The target, a DUF3459 domain-containing protein from an unclassified Blastococcus (possibly a single domain of it): MLAVHRSLLALRRAHPDLVDSDLTAVEVDWDDADRWLVVHRGALRVVVNLAAEPREIDLDRPADEVLFATAELPGVDGSTVTMPPESAAVLSTR

The starting binder, a nanobody of 118 residues: QVQLQESGGGLVQAGGSLRLSCAASGTTDGIFLMGWYRQAPGKERELVAGILSGGSTMYADSVKSRFTISRDNAKNTVYLQMNSLKPEDTAVYYCAAYRLDYILTVYWGQGTQVTVSS

Structure prediction before any mutation:
Amino acid sequence: MLAVHRSLLALRRAHPDLVDSDLTAVEVDWDDADRWLVVHRGALRVVVNLAAEPREIDLDRPADEVLFATAELPGVDGSTVTMPPESAAVLSTR
Amino acid sequence: QVQLQESGGGLVQAGGSLRLSCAASGTTDGIFLMGWYRQAPGKERELVAGILSGGSTMYADSVKSRFTISRDNAKNTVYLQMNSLKPEDTAVYYCAAYRLDYILTVYWGQGTQVTVSS
């Protein structure tokens, strides 16, 4: 519990766009045919691949850093992130 | 922490219907996506349906037009209406909630068994 909170505080301090807010009002890009979505939160992108296949997903801005991921990401190239099946990540952008 | 309470599973004959419920409790602000996955014995877990906090929905091709996901925002509860059930729908159904706070966290329910007999 405490170690988890220290990590969260460090991440929040480094990335102030992680301010707690109502996500019903934020911009979401999603594709129901290919089963993925990207939630926009300032310069952050929350990327979710709901498909059983890998997906290359465009962030519409160049990625800077992978802040959190539920699985190791195969690649990040410019504004494109390759997401493993059934995975999610938070990336910062420039 | 988020706790997910599933209900509504059971045994049903092919062609029948069931409605699953999943109530989220605890620290629920920051949940932006809820949905249902299923896993049959010996198979990989697969997405069934998802609903964004804004109301947009997603469905696996195998259940499209037969299943409907819906949400009661006041109760932090999602529902899966399953119609025209087939034996291949037999699985443990798991509710999942995706929460963004400082980090992304995925919460899972304990699962509810759905068995469709031929």

The site lay across helices and strands of the target. The helices contributed Leu8, Leu11, Arg12, Leu18 and Leu23. The strands contributed Val28, Trp30, Asp31, Arg35, Trp36, Leu37, Val39, Arg41, Val46, Val48, Leu67, Phe68, Ala88 and Val90, and loops added Asp32, Leu50 and Glu86. Residues are numbered sequentially along each chain, without an antibody numbering scheme.

All structures here were modeled, and the effects on binding are computed estimates that no experiment has tested. Each step mutated the best binder so far, called the reference, and was compared with it. The first reference was the starting nanobody, which could not be placed reliably on the target.

Step 1 changed the binder's phenylalanine 32 to proline in CDR1 and tyrosine 98 to leucine in CDR3. I'd call the pair a predicted loser for binding. Neither design had a dependable pose, so contacts could not explain the result. Both mutations removed an aromatic ring, and proline also restricts the backbone, but their effects could not be separated.

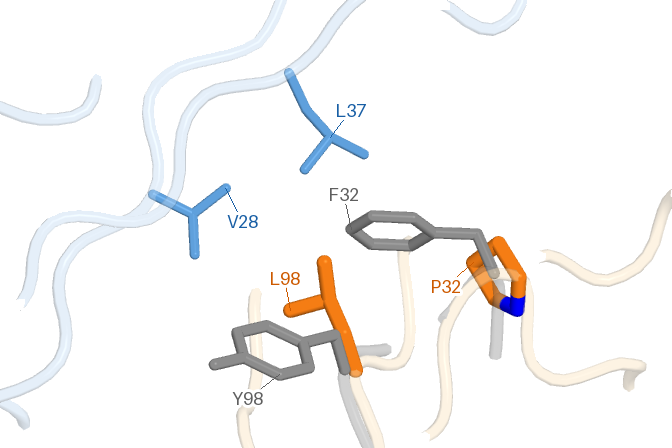
Phenylalanine 32 to proline and tyrosine 98 to leucine near target Val28 and Leu37, with the old binder overlaid on the new pose, old side chains gray, new ones orange and target residues blue. Throughout, dashed lines are the polar contacts of just the one model drawn; the text goes by what most predictions agree on, which may be fewer bonds.

Step 2 took methionine 58 to arginine in CDR2, and predicted binding went down. A flexible, nonpolar side chain had become a positively charged one, though with the binder's position still uncertain, no particular contact could be blamed.

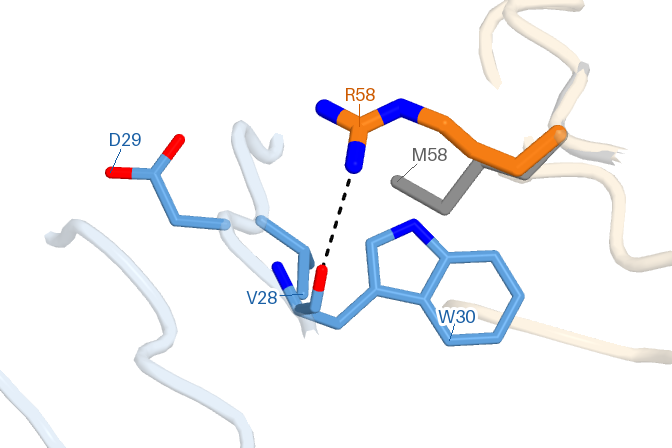
Methionine 58 to arginine, overlaid near target Val28, Asp29 and Trp30.

Step 3, threonine 57 to serine in CDR2, brought no gain and no loss in predicted binding. The mutation kept the hydroxyl and removed only a methyl group. The pose remained unresolved, and the mutation was not kept.

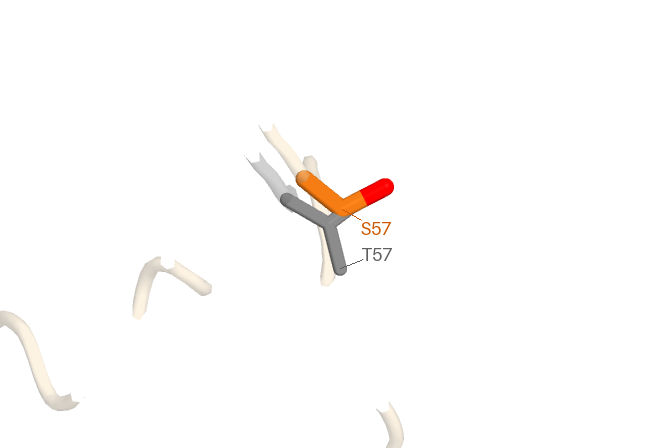
Threonine 57 to serine, with no target residue close enough to draw.

In step 4 the binder took on serine 53 to tyrosine, also in CDR2, and its engagement with the target was expected to be preserved. Even a large added ring did not settle the binder onto a site. The starting design remained the reference.

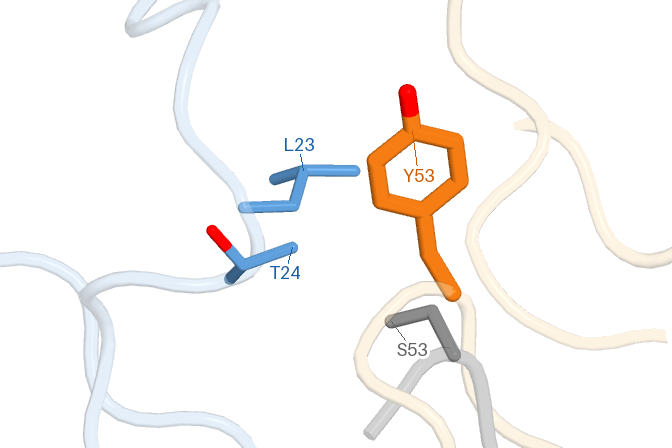
Serine 53 to tyrosine, near target Leu23 and Thr24.

Step 5 changed serine 56 to glycine in CDR2, and predicted affinity was gained. The binder now had a credible pose, in which Gly56 just grazed the target's Trp30. So light a contact was unlikely to supply much binding itself. More plausibly, losing the side chain made room beside the tryptophan, or allowed a backbone turn that glycine adopts easily. This variant became the reference.

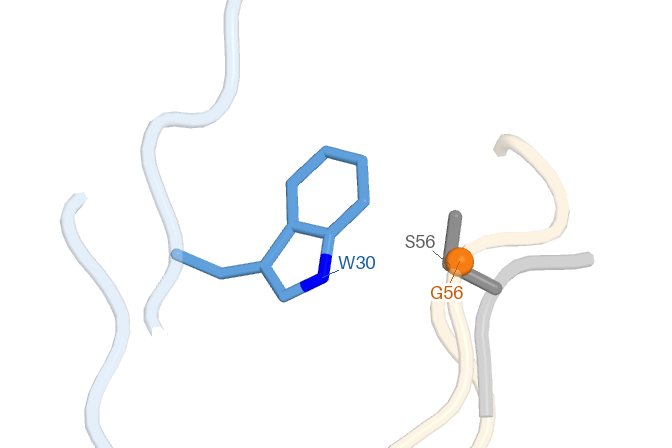
Serine 56 to glycine, beside target Trp30.

Step 6 was isoleucine 103 to serine in CDR3, which I'd call neutral for predicted binding. Both side chains rested against the target's helical Leu8, and in the variant the binder's Tyr102 also reached target Val19. That new contact may have offset the smaller nonpolar surface, or Ile103 may have contributed little in this pose. The reference stayed as it was.

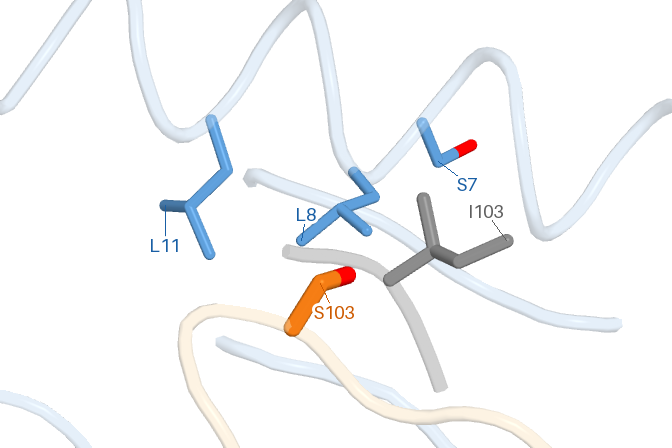
Isoleucine 103 to serine, near target Ser7, Leu8 and Leu11.

With step 7, glycine 30 to alanine in CDR1, computed binding fell. Gly30 had brushed the target's Leu23, whereas the alanine variant had no reliable pose. The added methyl may have crowded that approach or disfavored the shape of the loop.

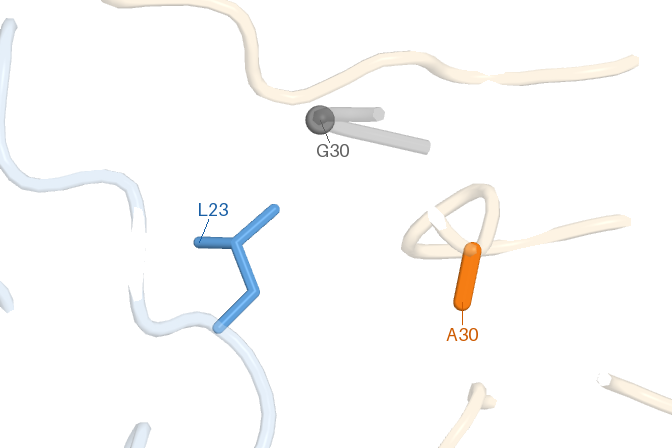
Glycine 30 to alanine, overlaid near target Leu23.

Step 8 combined isoleucine 31 to arginine with phenylalanine 32 to isoleucine in CDR1. This variant was one to drop, predicted to bind far worse. In the reference, Ile31 had made only glancing contact with target Leu23, while Phe32 lay on Leu37, Val39 and Val48, a hydrophobic patch on the target's strands. Afterward the binder could not be placed with confidence. Losing a broad ring from that patch was a plausible cause, but so was introducing a charge next door.

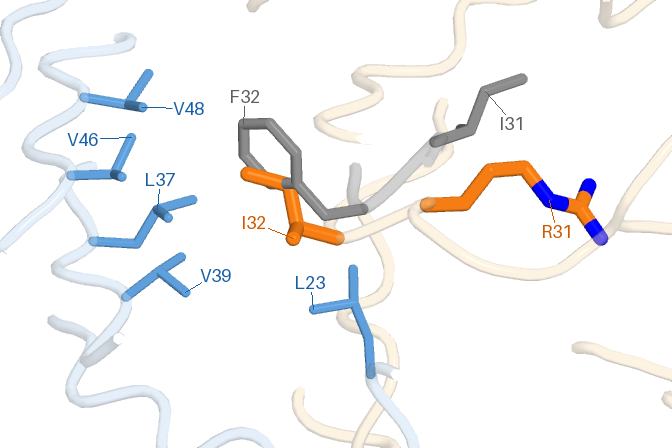
Isoleucine 31 to arginine and phenylalanine 32 to isoleucine, with target Leu23, Leu37, Val39, Val46 and Val48.

Step 9 tried tyrosine 98 to leucine on its own, and engagement with the target was predicted to be impaired. Tyr98 had pressed against target Val48 and Leu50, and with leucine the pose became uncertain. Leucine is hydrophobic too, so the likely shortfall was in the reach or flat shape that the ring had provided.

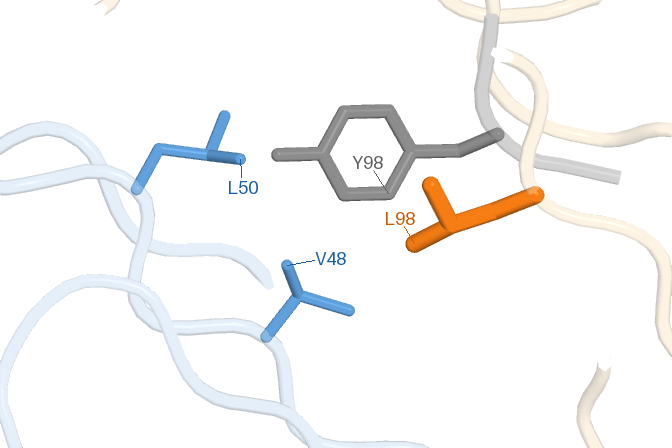
Tyrosine 98 to leucine, beside target Val48 and Leu50.

As a result of step 10, tyrosine 98 to tryptophan, predicted affinity was neither gained nor lost. Tryptophan covered Val48 and Leu50 just as tyrosine had. Together with the leucine result, this suggested that the position needed an aromatic ring, but neither the tyrosine hydroxyl nor extra bulk. Tyr98 was retained.

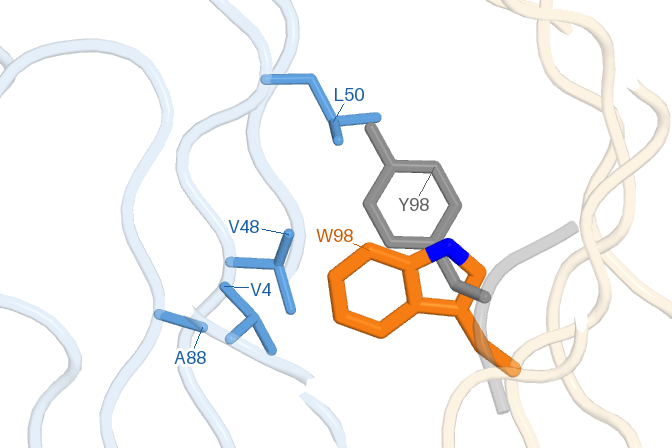
Tyrosine 98 to tryptophan, with target Val4, Val48, Leu50 and Ala88.

Step 11 paired methionine 58 to phenylalanine in CDR2 with isoleucine 103 to leucine in CDR3. I'd call this a winner by a large predicted margin. Met58 had nestled among the target's Trp30, Asp32, Arg35 and Leu50, and Phe58 kept those neighbors while also reaching Leu37. A rigid ring would suit a spot lined by tryptophan, leucines and the aliphatic stem of an arginine. Meanwhile, position 103 gave up its contact with Leu8 and found no consistent replacement. The contacts pointed toward Phe58, but neither mutation was tested alone, so the credit belonged to the pair. Both entered the reference.

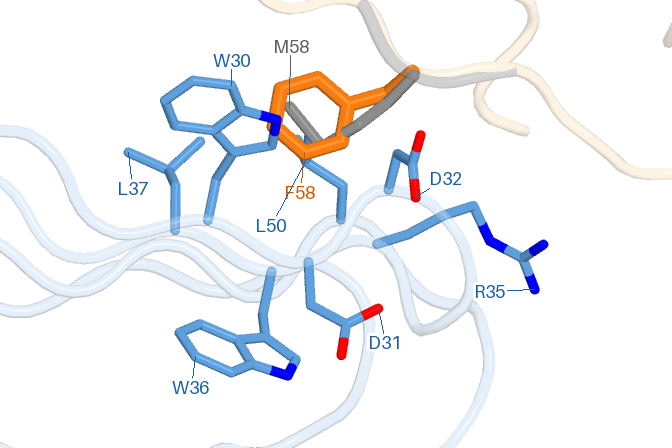
Methionine 58 to phenylalanine, overlaid among target Trp30, Asp32, Arg35, Leu37 and Leu50.

On step 12, valine 106 to leucine in CDR3, predicted binding went up. Neither side chain held a steady contact with the target, and the differences appeared elsewhere. The binder's Leu103 came to rest on target Phe68, while its Phe32 left Val46, Leu100 left Arg41 and Leu104 left Ala88. The mutation may have shifted how the loop sat, although these exchanges did not clearly explain the gain. Leu106 was carried forward in the new reference.

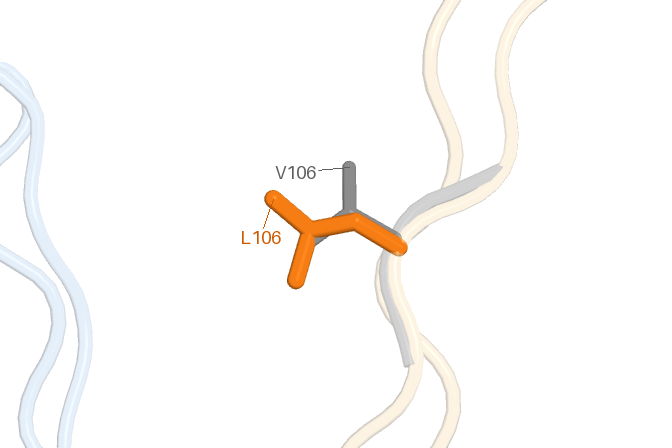
Valine 106 to leucine in overlay, with no target residue near enough to show.

Step 13 made the arginine 99 to leucine variant in CDR3, which was predicted to bind far worse and was dropped. Arg99 had no persistent target contact, yet replacing it left the binder without a dependable pose. The interface contacts offered no explanation. The arginine may have supported the loop's shape from within the binder.

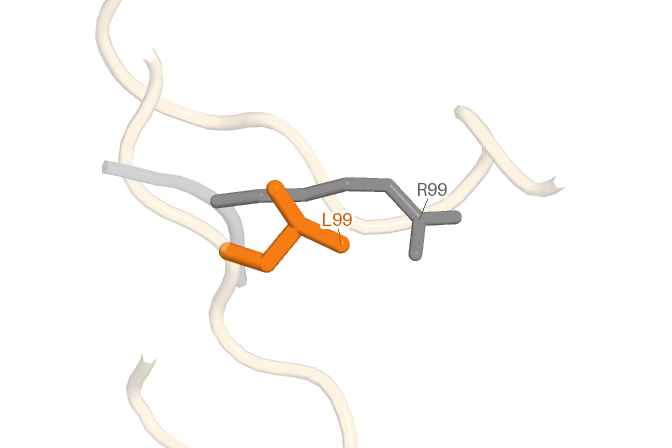
Arginine 99 to leucine, with no target residue in drawing range.

When the binder took on glycine 56 to methionine in step 14, its modeled engagement was severely impaired. The light touch on target Trp30 gave way to an uncertain pose. A long nonpolar side chain might have been expected to suit a tryptophan, but this position apparently could not accommodate one.

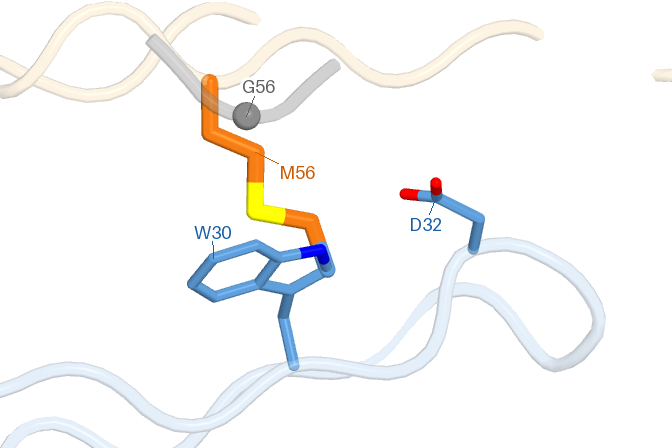
Glycine 56 to methionine, near target Trp30 and Asp32.

Step 15 changed isoleucine 31 to glutamate in CDR1, and a great deal of predicted affinity was lost. Ile31 had no steady target contact in this reference, so no broken contact accounted for the variant's unreliable pose. Perhaps the isoleucine helped organize CDR1 and position Phe32. That would also fit step 8, where a charge of the opposite sign occupied this position, though alongside a second mutation.

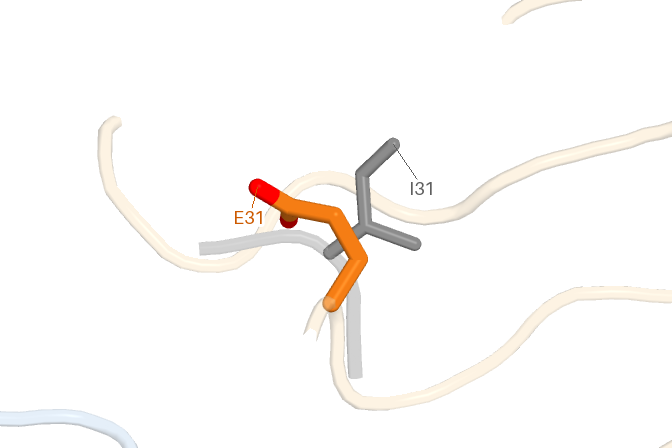
Isoleucine 31 to glutamate in overlay, with no target residue close enough to appear.

Step 16 was phenylalanine 58 to histidine, which I'd call a heavy loser for predicted binding. Phe58 had been seated against target Trp30, Asp31, Asp32, Arg35, Leu37 and Leu50, and the histidine variant had no convincing placement. Histidine is aromatic, but smaller and much more polar. Since arginine had also fared worse than methionine here, the position seemed to need nonpolar bulk despite the nearby aspartates.

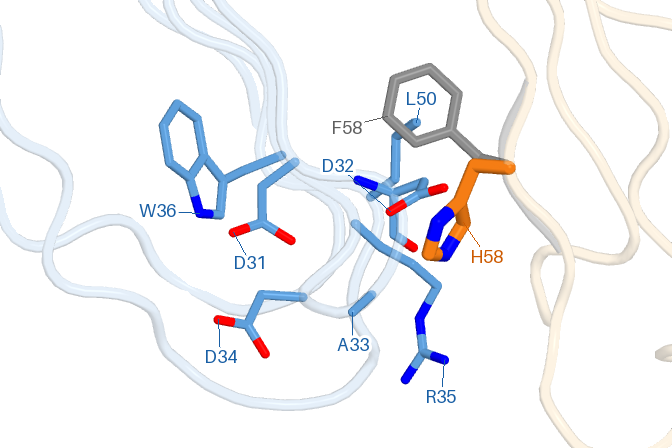
Phenylalanine 58 to histidine, overlaid near target Asp31, Asp32, Arg35, Trp36 and Leu50.

With step 17, glycine 56 to alanine, computed binding dropped sharply. A single methyl beside target Trp30 was enough to make the pose uncertain. Serine, methionine and alanine had now all ranked below glycine, which suggested that either the space or the backbone geometry here disfavored having a side chain at all.

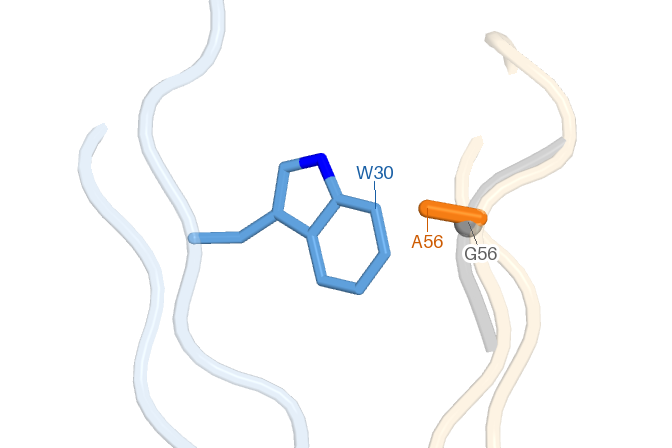
Glycine 56 to alanine, overlaid beside target Trp30.

Step 18 gave the leucine 52 to phenylalanine variant in CDR2, predicted to bind far worse and so discarded. Leu52 had fitted against target Val28, Trp30 and Leu37, and with phenylalanine the binder no longer docked reliably. The chemistry was still hydrophobic, so the likelier problem was a ring too large or too rigid for the space.

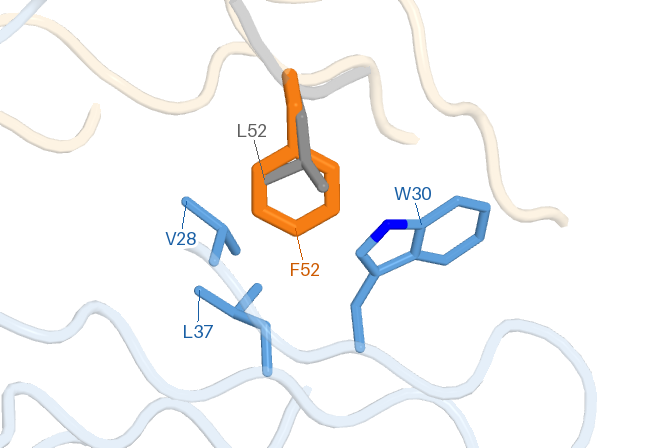
Leucine 52 to phenylalanine, overlaid among target Val28, Trp30 and Leu37.

The best design overall was the reference from step 12. It carried serine 56 to glycine, methionine 58 to phenylalanine, isoleucine 103 to leucine and valine 106 to leucine. It was predicted to bind far better than the start, although its modeled interface was only moderately confident.

Its sequence: QVQLQESGGGLVQAGGSLRLSCAASGTTDGIFLMGWYRQAPGKERELVAGILSGGGTFYADSVKSRFTISRDNAKNTVYLQMNSLKPEDTAVYYCAAYRLDYLLTLYWGQGTQVTVSS

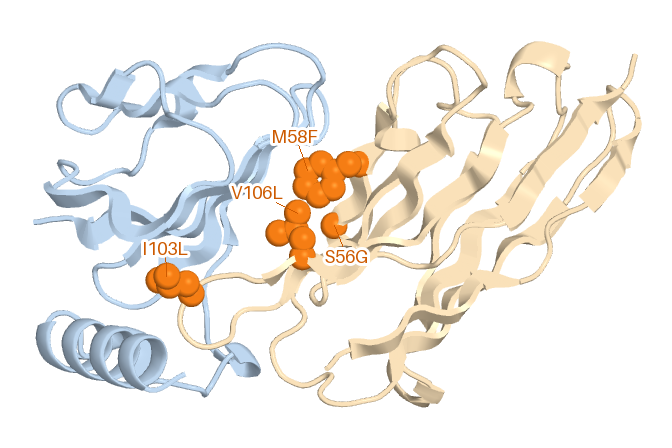
The whole final complex, with the target pale blue, the binder pale orange and side chains that differ from the start as orange spheres.

For this target, the predictions favored a mostly hydrophobic binding surface with closely matched shapes. On the strand face, binder Phe58 and Leu52 covered the region around target Trp30 and Leu37, next to a glycine at binder position 56. Binder Phe32 lay on Leu37, Val39 and Val48, while position 98 met Val48 and accepted either tyrosine or tryptophan. Binder Leu33 and framework Leu47 added packing on target Leu50.

CDR3 extended the interface toward the helices. In the final model, its Leu100 met target Leu23 and Val46, Tyr102 met Leu8, Leu103 sat among Leu11, Leu18, Phe68 and Val90, and Leu104 met Val46 and Phe68. The polar links, neither probed by mutation, were a salt bridge from binder Asp61 to target Arg35 and a backbone hydrogen bond between binder Asp101 and target Arg41.

In the binder, the predictions argued against a side chain at 56, alanine at 30, a charge at 31, a polar or charged residue at 58, leucine at 98 and a bulky ring at 52. They also favored keeping Ile31, Arg99 and Leu106, which mattered without steadily touching the target, perhaps because they held the contacting loops in shape.